# A minibinder for the copper chaperone PCu(A)C

Target, PCu(A)C from an unclassified Bradyrhizobium: MELEQTLRCVATCKRWIALPLFCLISALGVGRSAAANESVQIIDAHVPAADKAGGDLPLTMTIKNEADGADALLRVRCPVANFSERHIVDRGEGAPAMRSIPNIPIPAKGVLELKRDGYHVMLLQLRQALAPGETFKCAIVFQKAGTIETEVQVQK

Starting binder, 94 residues: YYPYYYYGYGYGYGSYAAYSYYVLRQLLLPDDPAEALEEYDEEVREYRREHPGEETEEAREEYELNRDRFEQVREFYEELPEHARRLRRRILRQ

Here is the predicted structure of the unmutated complex.
């Protein structure tokens, strides 16, 4: 009876067709959730070497903000130091002056390089010596992106 | 007395002044740094209520900067071992 065998085949194919459609729907949902992340990237984070504890070190990095909205760097936590502070070099009408600031603004769809002669971060009261080639972790707290952990490299 | 500058530094050359502030706050903070931060926040709120519309951008920035410094000192204190916290409290009370 070919008609009965044909109907059984069609019923089996319908079950397999339903399975692929279910997987496609699940994949689309997962894909949209993963694609919604705005990202701030920290690139080339480094400090100079330090031969003893106790001193202060500049932390240099490049921050790339691919989000449509501006962000702000609020705090840096590096376990190798007791405290941190954000600075800008103020080049107003007087002599250049380093000023403490509550946050570092990060432009929407922009790149900011932290440098000693602009916006920068100082690590205060270093807890240990830092040899060239070592790495350590810091948490960088952004207003919108949240906390991003980064590796910091000790340079020569 | 202007509460926005109560425990802060004015603008100027930066990390050595900030370092001295953190060291002094570590040694001089009361037993409850979170309570001290709440008291600072309340002083600023009270000033704002008594002087509506008088807050400058500079005053707002100074408050935010001082809150960050207070928070870091609080966190440093809370990371100390319990015996070190007890010893510090005894020294500060004498």
């Amino acid at each position: 009876m070919e008609l009965e065998q044909t109907l059984r085949c069609v019923a089996t194919c319908k079950r397999w067709i339903a399975l692929p459609l279910f997987c496609l729907i699940s994949a689309l949902g997962v894909g949209r959730s993963a694609a919604a992340n705005e990202s701030v990237q920290i690139i080339d984070a480094h400090v100079p070497a330090a031969d003893k504890a106790g001193g202060d070190l500049p932390l240099t990095m490049t921050i790339k903000n691919e989000a449509d909205g501006a962000d702000a760097l609020l705090r840096v936590r590096c376990p190798v130091a007791n405290f941190s502070e954000r600075h800008i070099v103020d080049r107003g009408e007087g002599a250049p002056a380093m000023r403490s600031i509550p946050n570092i603004p990060i432009p929407a769809k922009g790149v900011l390089e932290l440098k000693r002669d602009g916006y920068h971060v100082m690590l205060l009261q270093l807890r240990q010596a830092l040899a060239p080639g070592e790495t350590f972790k810091c948490a960088i707290v952004f207003q919108k992106a949240g906390t991003i952990e980064t590796e910091v490299q000790v340079q020569k | 007395y202007y509460p926005y500058y109560y425990y802060g530094y004015g603008y100027g050359y930066g990390s050595y002044a900030a370092y001295s502030y953190y060291v002094l706050r570590q040694l001089l903070l009361p037993d409850d740094p979170a309570e001290a931060l709440e008291e600072y926040d309340e002083e600023v709120r009270e000033y704002r209520r008594e002087h509506p519309g008088e807050e400058t951008e500079e005053a707002r920035e100074e408050y935010e900067l001082n809150r960050d410094r207070f928070e870091q000192v609080r966190e440093f204190y809370e990371e100390l071992p319990e015996h070190a916290r007890r010893l510090r409290r005894r020294i500060l009370r004498q």

The site spanned target strands and loops, with hydrophobic F83 and P102, acidic E85, and several arginines, including R75, R86 and R127. The starting binder met it mainly through helix 3. All structures and outcomes here were computed, and none was checked by experiment.

Each mutant was made from, and compared with, the best design so far. All replacements were in the binder.

## The edges of the site

The first mutant combined E61N and L65R. Binder E61 had paired with target R99 and touched P102, while binder L65 lay against target S100. On this prediction, the pair would make binding much weaker. No reliable pose emerged; trading an acid for a base near R99 may have caused repulsion.

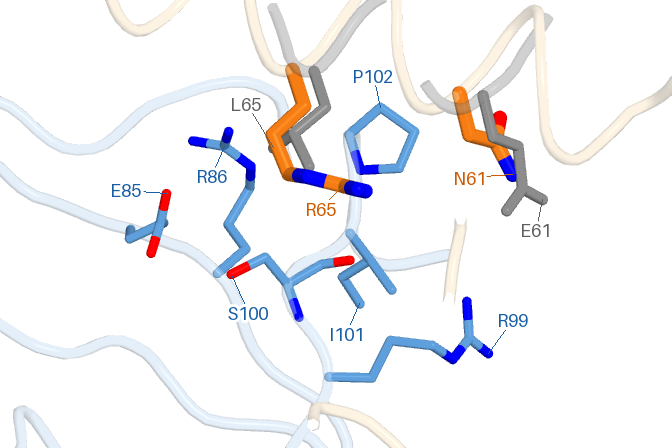
L65R and E61N overlaid on the earlier pose near target R99, S100 and P102, with old side chains gray, new ones orange and target residues blue. Here and below, any dashes link polar atoms that lie close in one sampled model; some don't hold up in repeat predictions, and the text doesn't count them.

G14D altered a loop glycine with no steady target contact. In its presence, predicted binding appeared diminished. The complex was too uncertain to show why.

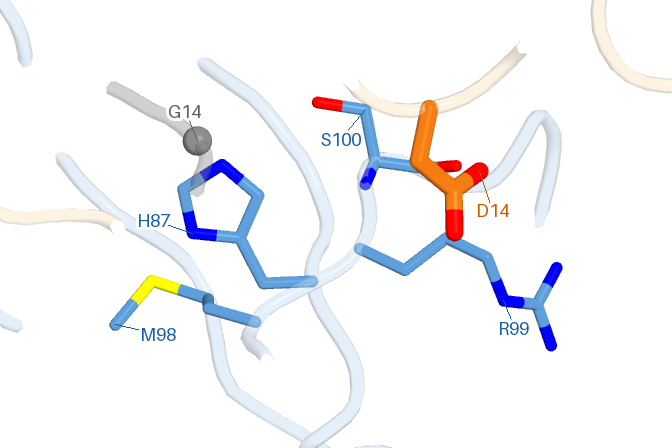
G14D overlaid on the earlier pose near target H87 and M98.

L65H and E79D changed the leucine against target S100 and the glutamate paired with target R127. Swapped in, they greatly impaired modelled binding. Without a dependable pose, neither could be singled out.

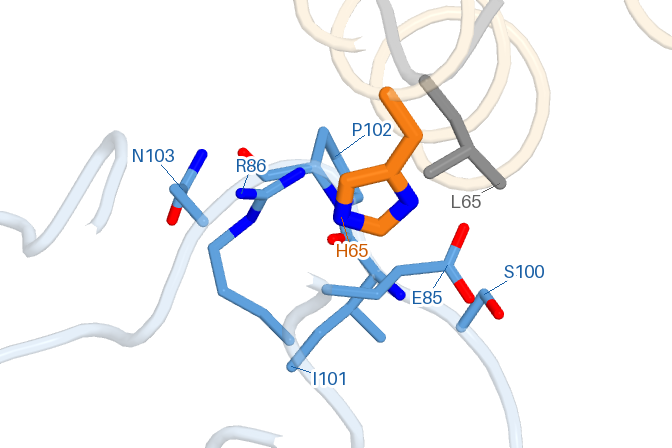
L65H overlaid on the earlier pose near target S100 and P102.

L80R replaced a loop leucine that had no lasting target contact. For this binder, it helped predicted binding, and it was kept. The arginine lay against target R127 despite their like charges, and binder E79 lost its salt bridge there. The benefit may have come from a shift in pose, which brought binder Y16 onto target M98 and let binder Y19 hydrogen-bond to target E85 and S100.

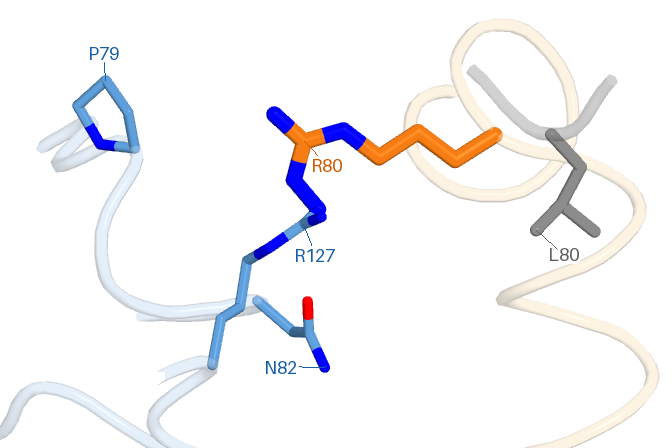
L80R beside target P79, N82 and R127.

E61A and L87V shortened side chains that had touched target P102, and target F83 and Q125, respectively. They made computed binding weaker. Alanine still reached P102, but valine lost its contacts, and the shifted pose broke binder Y19's bond to target S100. Either loss could have mattered.

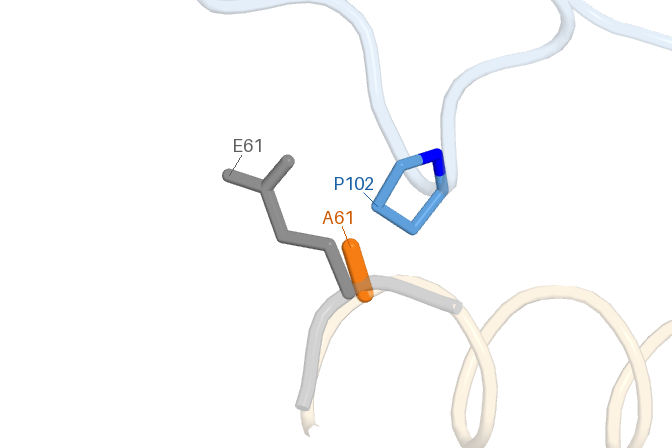
E61A beside target P102.

## The strand surface and its surroundings

Y16G and Q72E changed a tyrosine resting on target M98 and M122 and a glutamine hydrogen-bonded to the target S84 backbone. On this prediction, binding would be far weaker. The binder could not be placed reliably. Plausibly, glycine gave up packing and helix stability, while glutamate lacked the amide's hydrogen-bond donor.

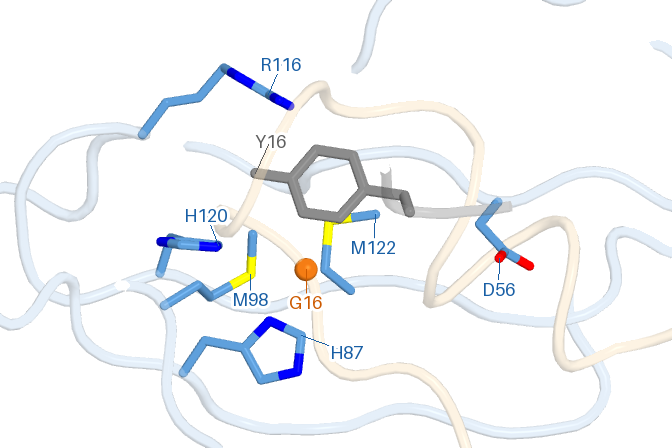
Y16G overlaid on the earlier pose near target H87, M98 and M122.

N66Q and Y77R altered helix 3 positions without steady target contacts. In their presence, modelled binding appeared enhanced, and both were carried forward. Neither new residue engaged the target, suggesting an indirect effect. As the pose moved, binder Y16 left target M122 for R99 and S100, bonding to the S100 backbone, and binder Y19 let go of target E85.

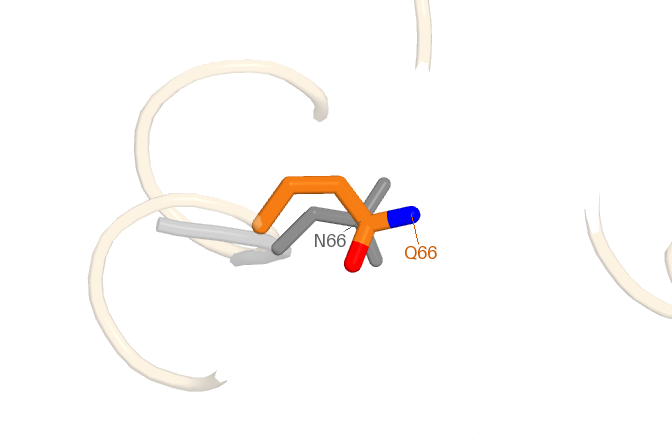
N66Q, with no target residue near enough to draw.

E61L, F76Y and R80L changed residues lying against target P102, N82 and F83, and R127, respectively. Swapped into the best design so far, they severely impaired predicted binding. The first two kept their partners, but binder L80 lost target R127, and the shifted pose cost binder Y16 contacts along target M98 to S100. This fitted the earlier benefit of arginine at 80, without isolating it.

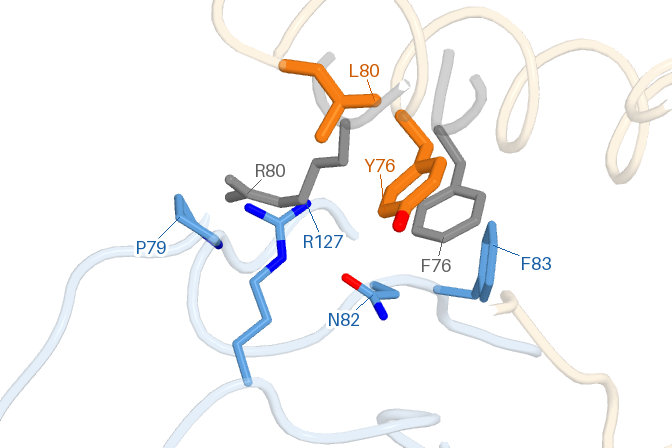
F76Y and R80L near target N82, F83 and R127.

V73I and E75F replaced a valine grazing target F83 and a glutamate bridging target R75 and R77. For this binder, they were predicted to hinder binding greatly. No trustworthy pose remained, perhaps because phenylalanine could not offset the arginines' charge.

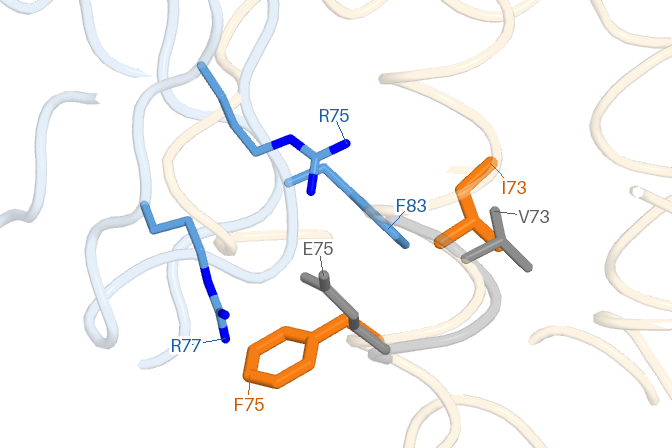
E75F and V73I overlaid on the earlier pose near target R75, R77 and F83.

A17D changed an alanine nestled against target D56 and M122, and A34E one outside the interface. Together they made computed binding weaker. Binder D17 hydrogen-bonded to target H87, but binder Y16 lost contacts with target H87 and S100. An acid probably suited the neighborhood of D56 poorly.

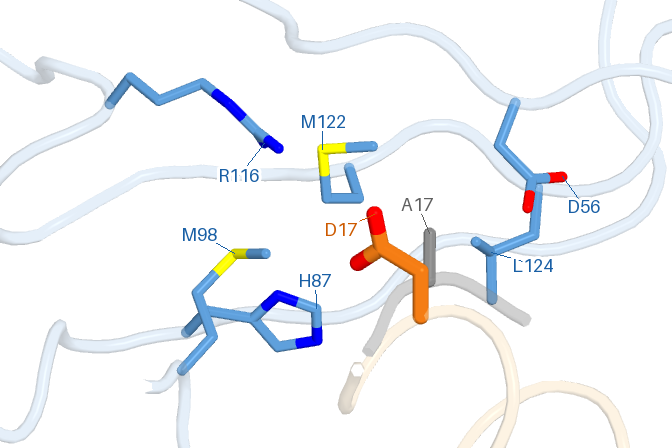
A17D among target D56, H87 and M122.

## The charged center

D68E, R74I and H83E came together. Binder D68 had bridged target R75 and R86, binder R74 had no steady partner, and binder H83 only brushed target N82 and Q125. With these replacements, predicted binding appeared enhanced, and all were kept. Binder E68 retained the bridges and packed against target R86, despite nearby E85. Binder E83 hydrogen-bonded to target N82 and paired with R127, while binder I74 stayed uninvolved. Binder Y16 and Q72 also gained contacts with target S100 and R75, respectively. Longer reach and better charge matching may both have contributed.

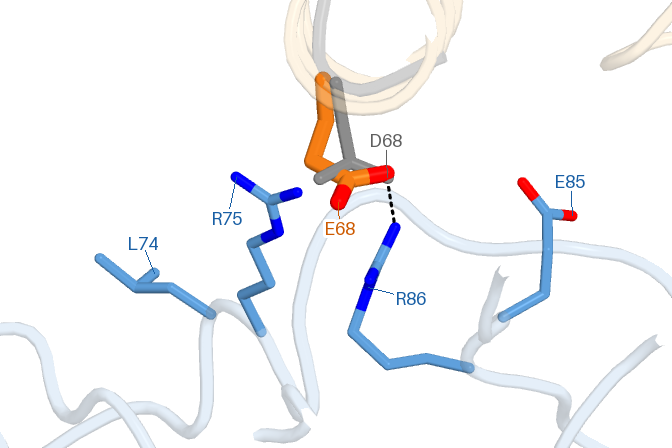
D68E beside target R75, E85 and R86.

Y16H and E68L changed the tyrosine spanning target H87 and M98 to S100, and the glutamate bridging target R75 and R86. Swapped in, they left modelled binding about the same. Histidine preserved the hydrogen bonds to S100 and most of the packing, while leucine exchanged the salt bridges for contact with target P102. Those bridges seemed dispensable, at least in this pairing.

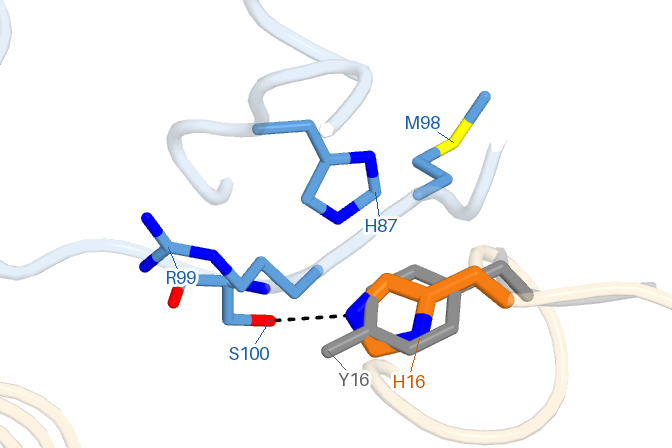
Y16H against target H87, M98, R99 and S100.

Q72D shortened the residue that touched target R75 and F83 and bonded to the S84 backbone. For this binder, it sharply hindered predicted binding. Aspartate gained a salt bridge to R75 but lost the backbone bond, and the shifted pose loosened binder Y16 from target R99 and S100. Glutamine's reach and amide apparently mattered more than an extra charge pair.

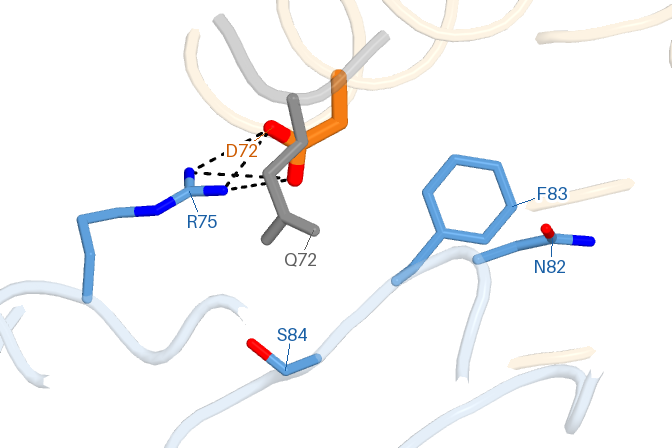
Q72D beside target R75, F83 and S84.

R69V removed an arginine that paired with target E85 and hydrogen-bonded to S100. It made computed binding much weaker. No convincing pose was found, probably because a short nonpolar side chain could supply neither interaction.

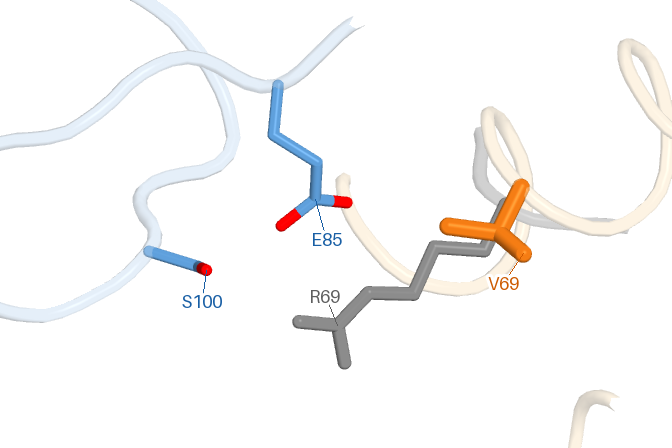
R69V overlaid on the earlier pose near target E85 and S100.

## Packing around target F83 and P102

S20N, E68Y and V73I changed a serine touching target E85 and bonded to H87, the glutamate bridging target R75 and R86, and the valine skimming target F83. On this prediction, binding would be far weaker. Asparagine turned to target D56 and L124, tyrosine bonded to target S84, and isoleucine packed against F83. The bulkier residues may have forced the shift that broke binder Y16's bonds to target S100.

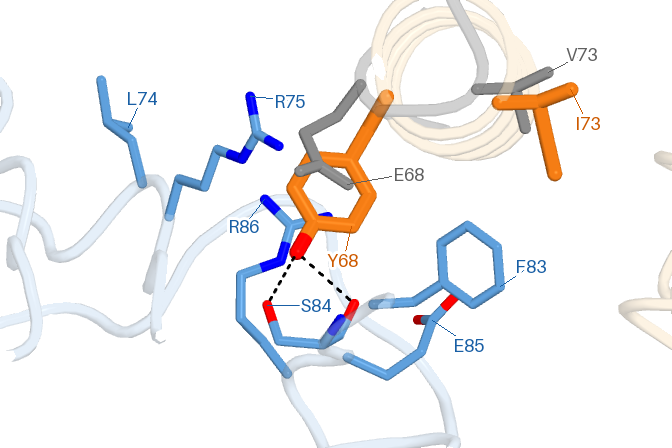
E68Y and V73I near target R75, F83, S84 and R86.

L24G, E61M and E75D altered residues contacting target F83 and E85, P102, and R75 and R77, respectively. In their presence, modelled binding appeared diminished. Methionine kept P102 and aspartate kept the salt bridges, but glycine lost its contacts and aspartate no longer packed against target R77. Reduced packing, along with binder Y16 slipping from target R99 and S100, offered a likely explanation.

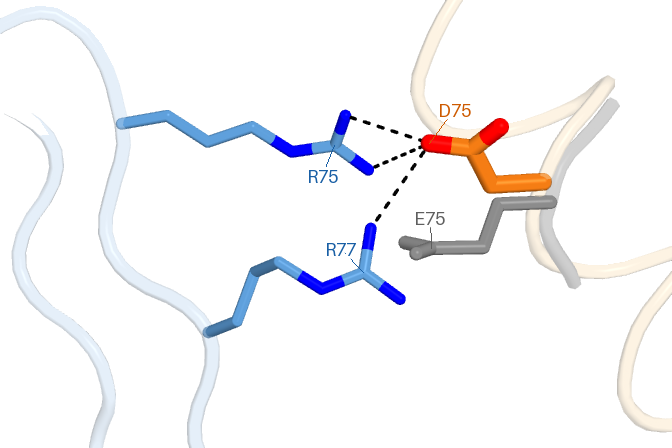
E75D facing target R75 and R77.

E64I and F76L replaced residues resting on target P102 and on target N82 and F83. Swapped in, they impaired predicted binding. Both kept their partners, so the cost may have lain in the altered pose, where helix 1 lost contacts with target D56, H87 and the S100 backbone.

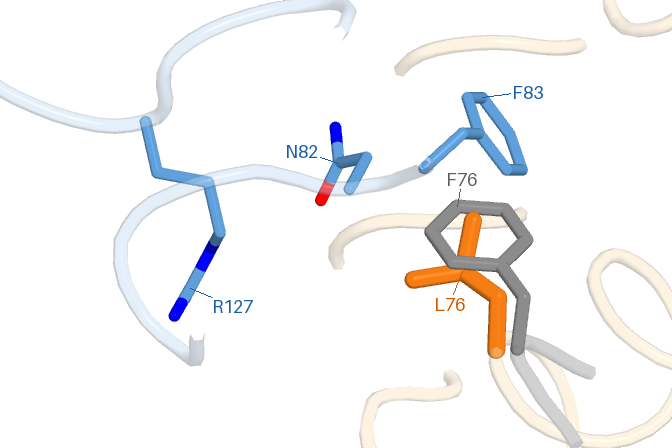
F76L beside target N82, F83 and R127.

L65K and V73I changed the leucine on target S100 and P102 and the valine at the edge of target F83. For this binder, they were predicted to hinder binding severely. Lysine added contacts with target I101 and the S100 backbone, and isoleucine met F83, while binder Y16 lost a bond to target S100 and binder Q72 left target R75. These exchanges did not readily explain so large a decline.

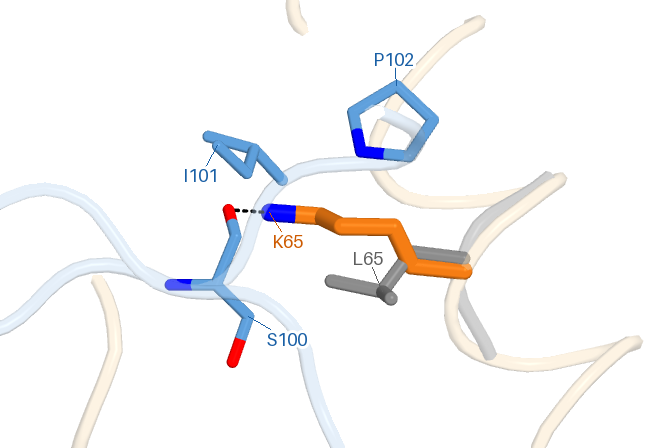
L65K near target S100, I101 and P102, with the old binder overlaid on the new pose.

## The whole interface

The best design overall carried N66Q, D68E, R74I, Y77R, L80R and H83E. It was predicted to bind far better than the start, with a confidently modelled interface.

Final binder: YYPYYYYGYGYGYGSYAAYSYYVLRQLLLPDDPAEALEEYDEEVREYRREHPGEETEEAREEYELQRERFEQVIEFREERPEEARRLRRRILRQ

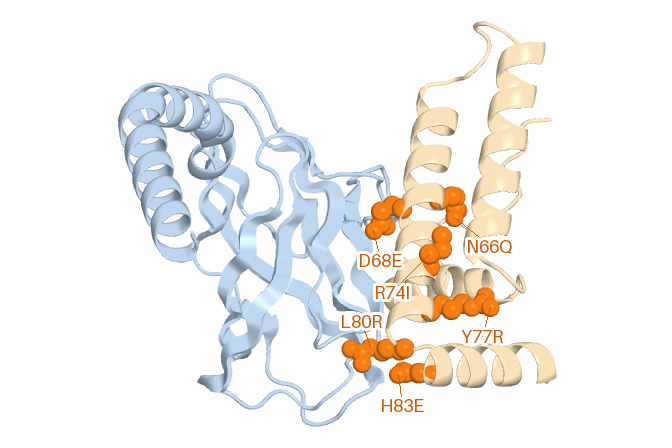
The final complex, with the target pale blue, the binder pale orange and side chains differing from the start as orange spheres.

The predictions most clearly favored binder Q72 reaching the target S84 backbone, binder R69 pairing with target E85, and arginine over leucine at binder position 80, each supported by a single replacement. Combined mutants suggested a hydrogen-bonding ring at binder 16 for target S100, small residues at binder 17 and 20, and binder L24 and F76 against target F83. They also favored acids at binder 75 and 83, facing target arginines. Binder 68 accommodated glutamate or, alongside Y16H, leucine.

The predictions disfavored acids at binder 72 and, though only in combinations, basic or polar replacements of binder L65, isoleucine at 73 and loss of glutamate at 61. New local contacts generally did not compensate for pulling binder Y16 away from target S100.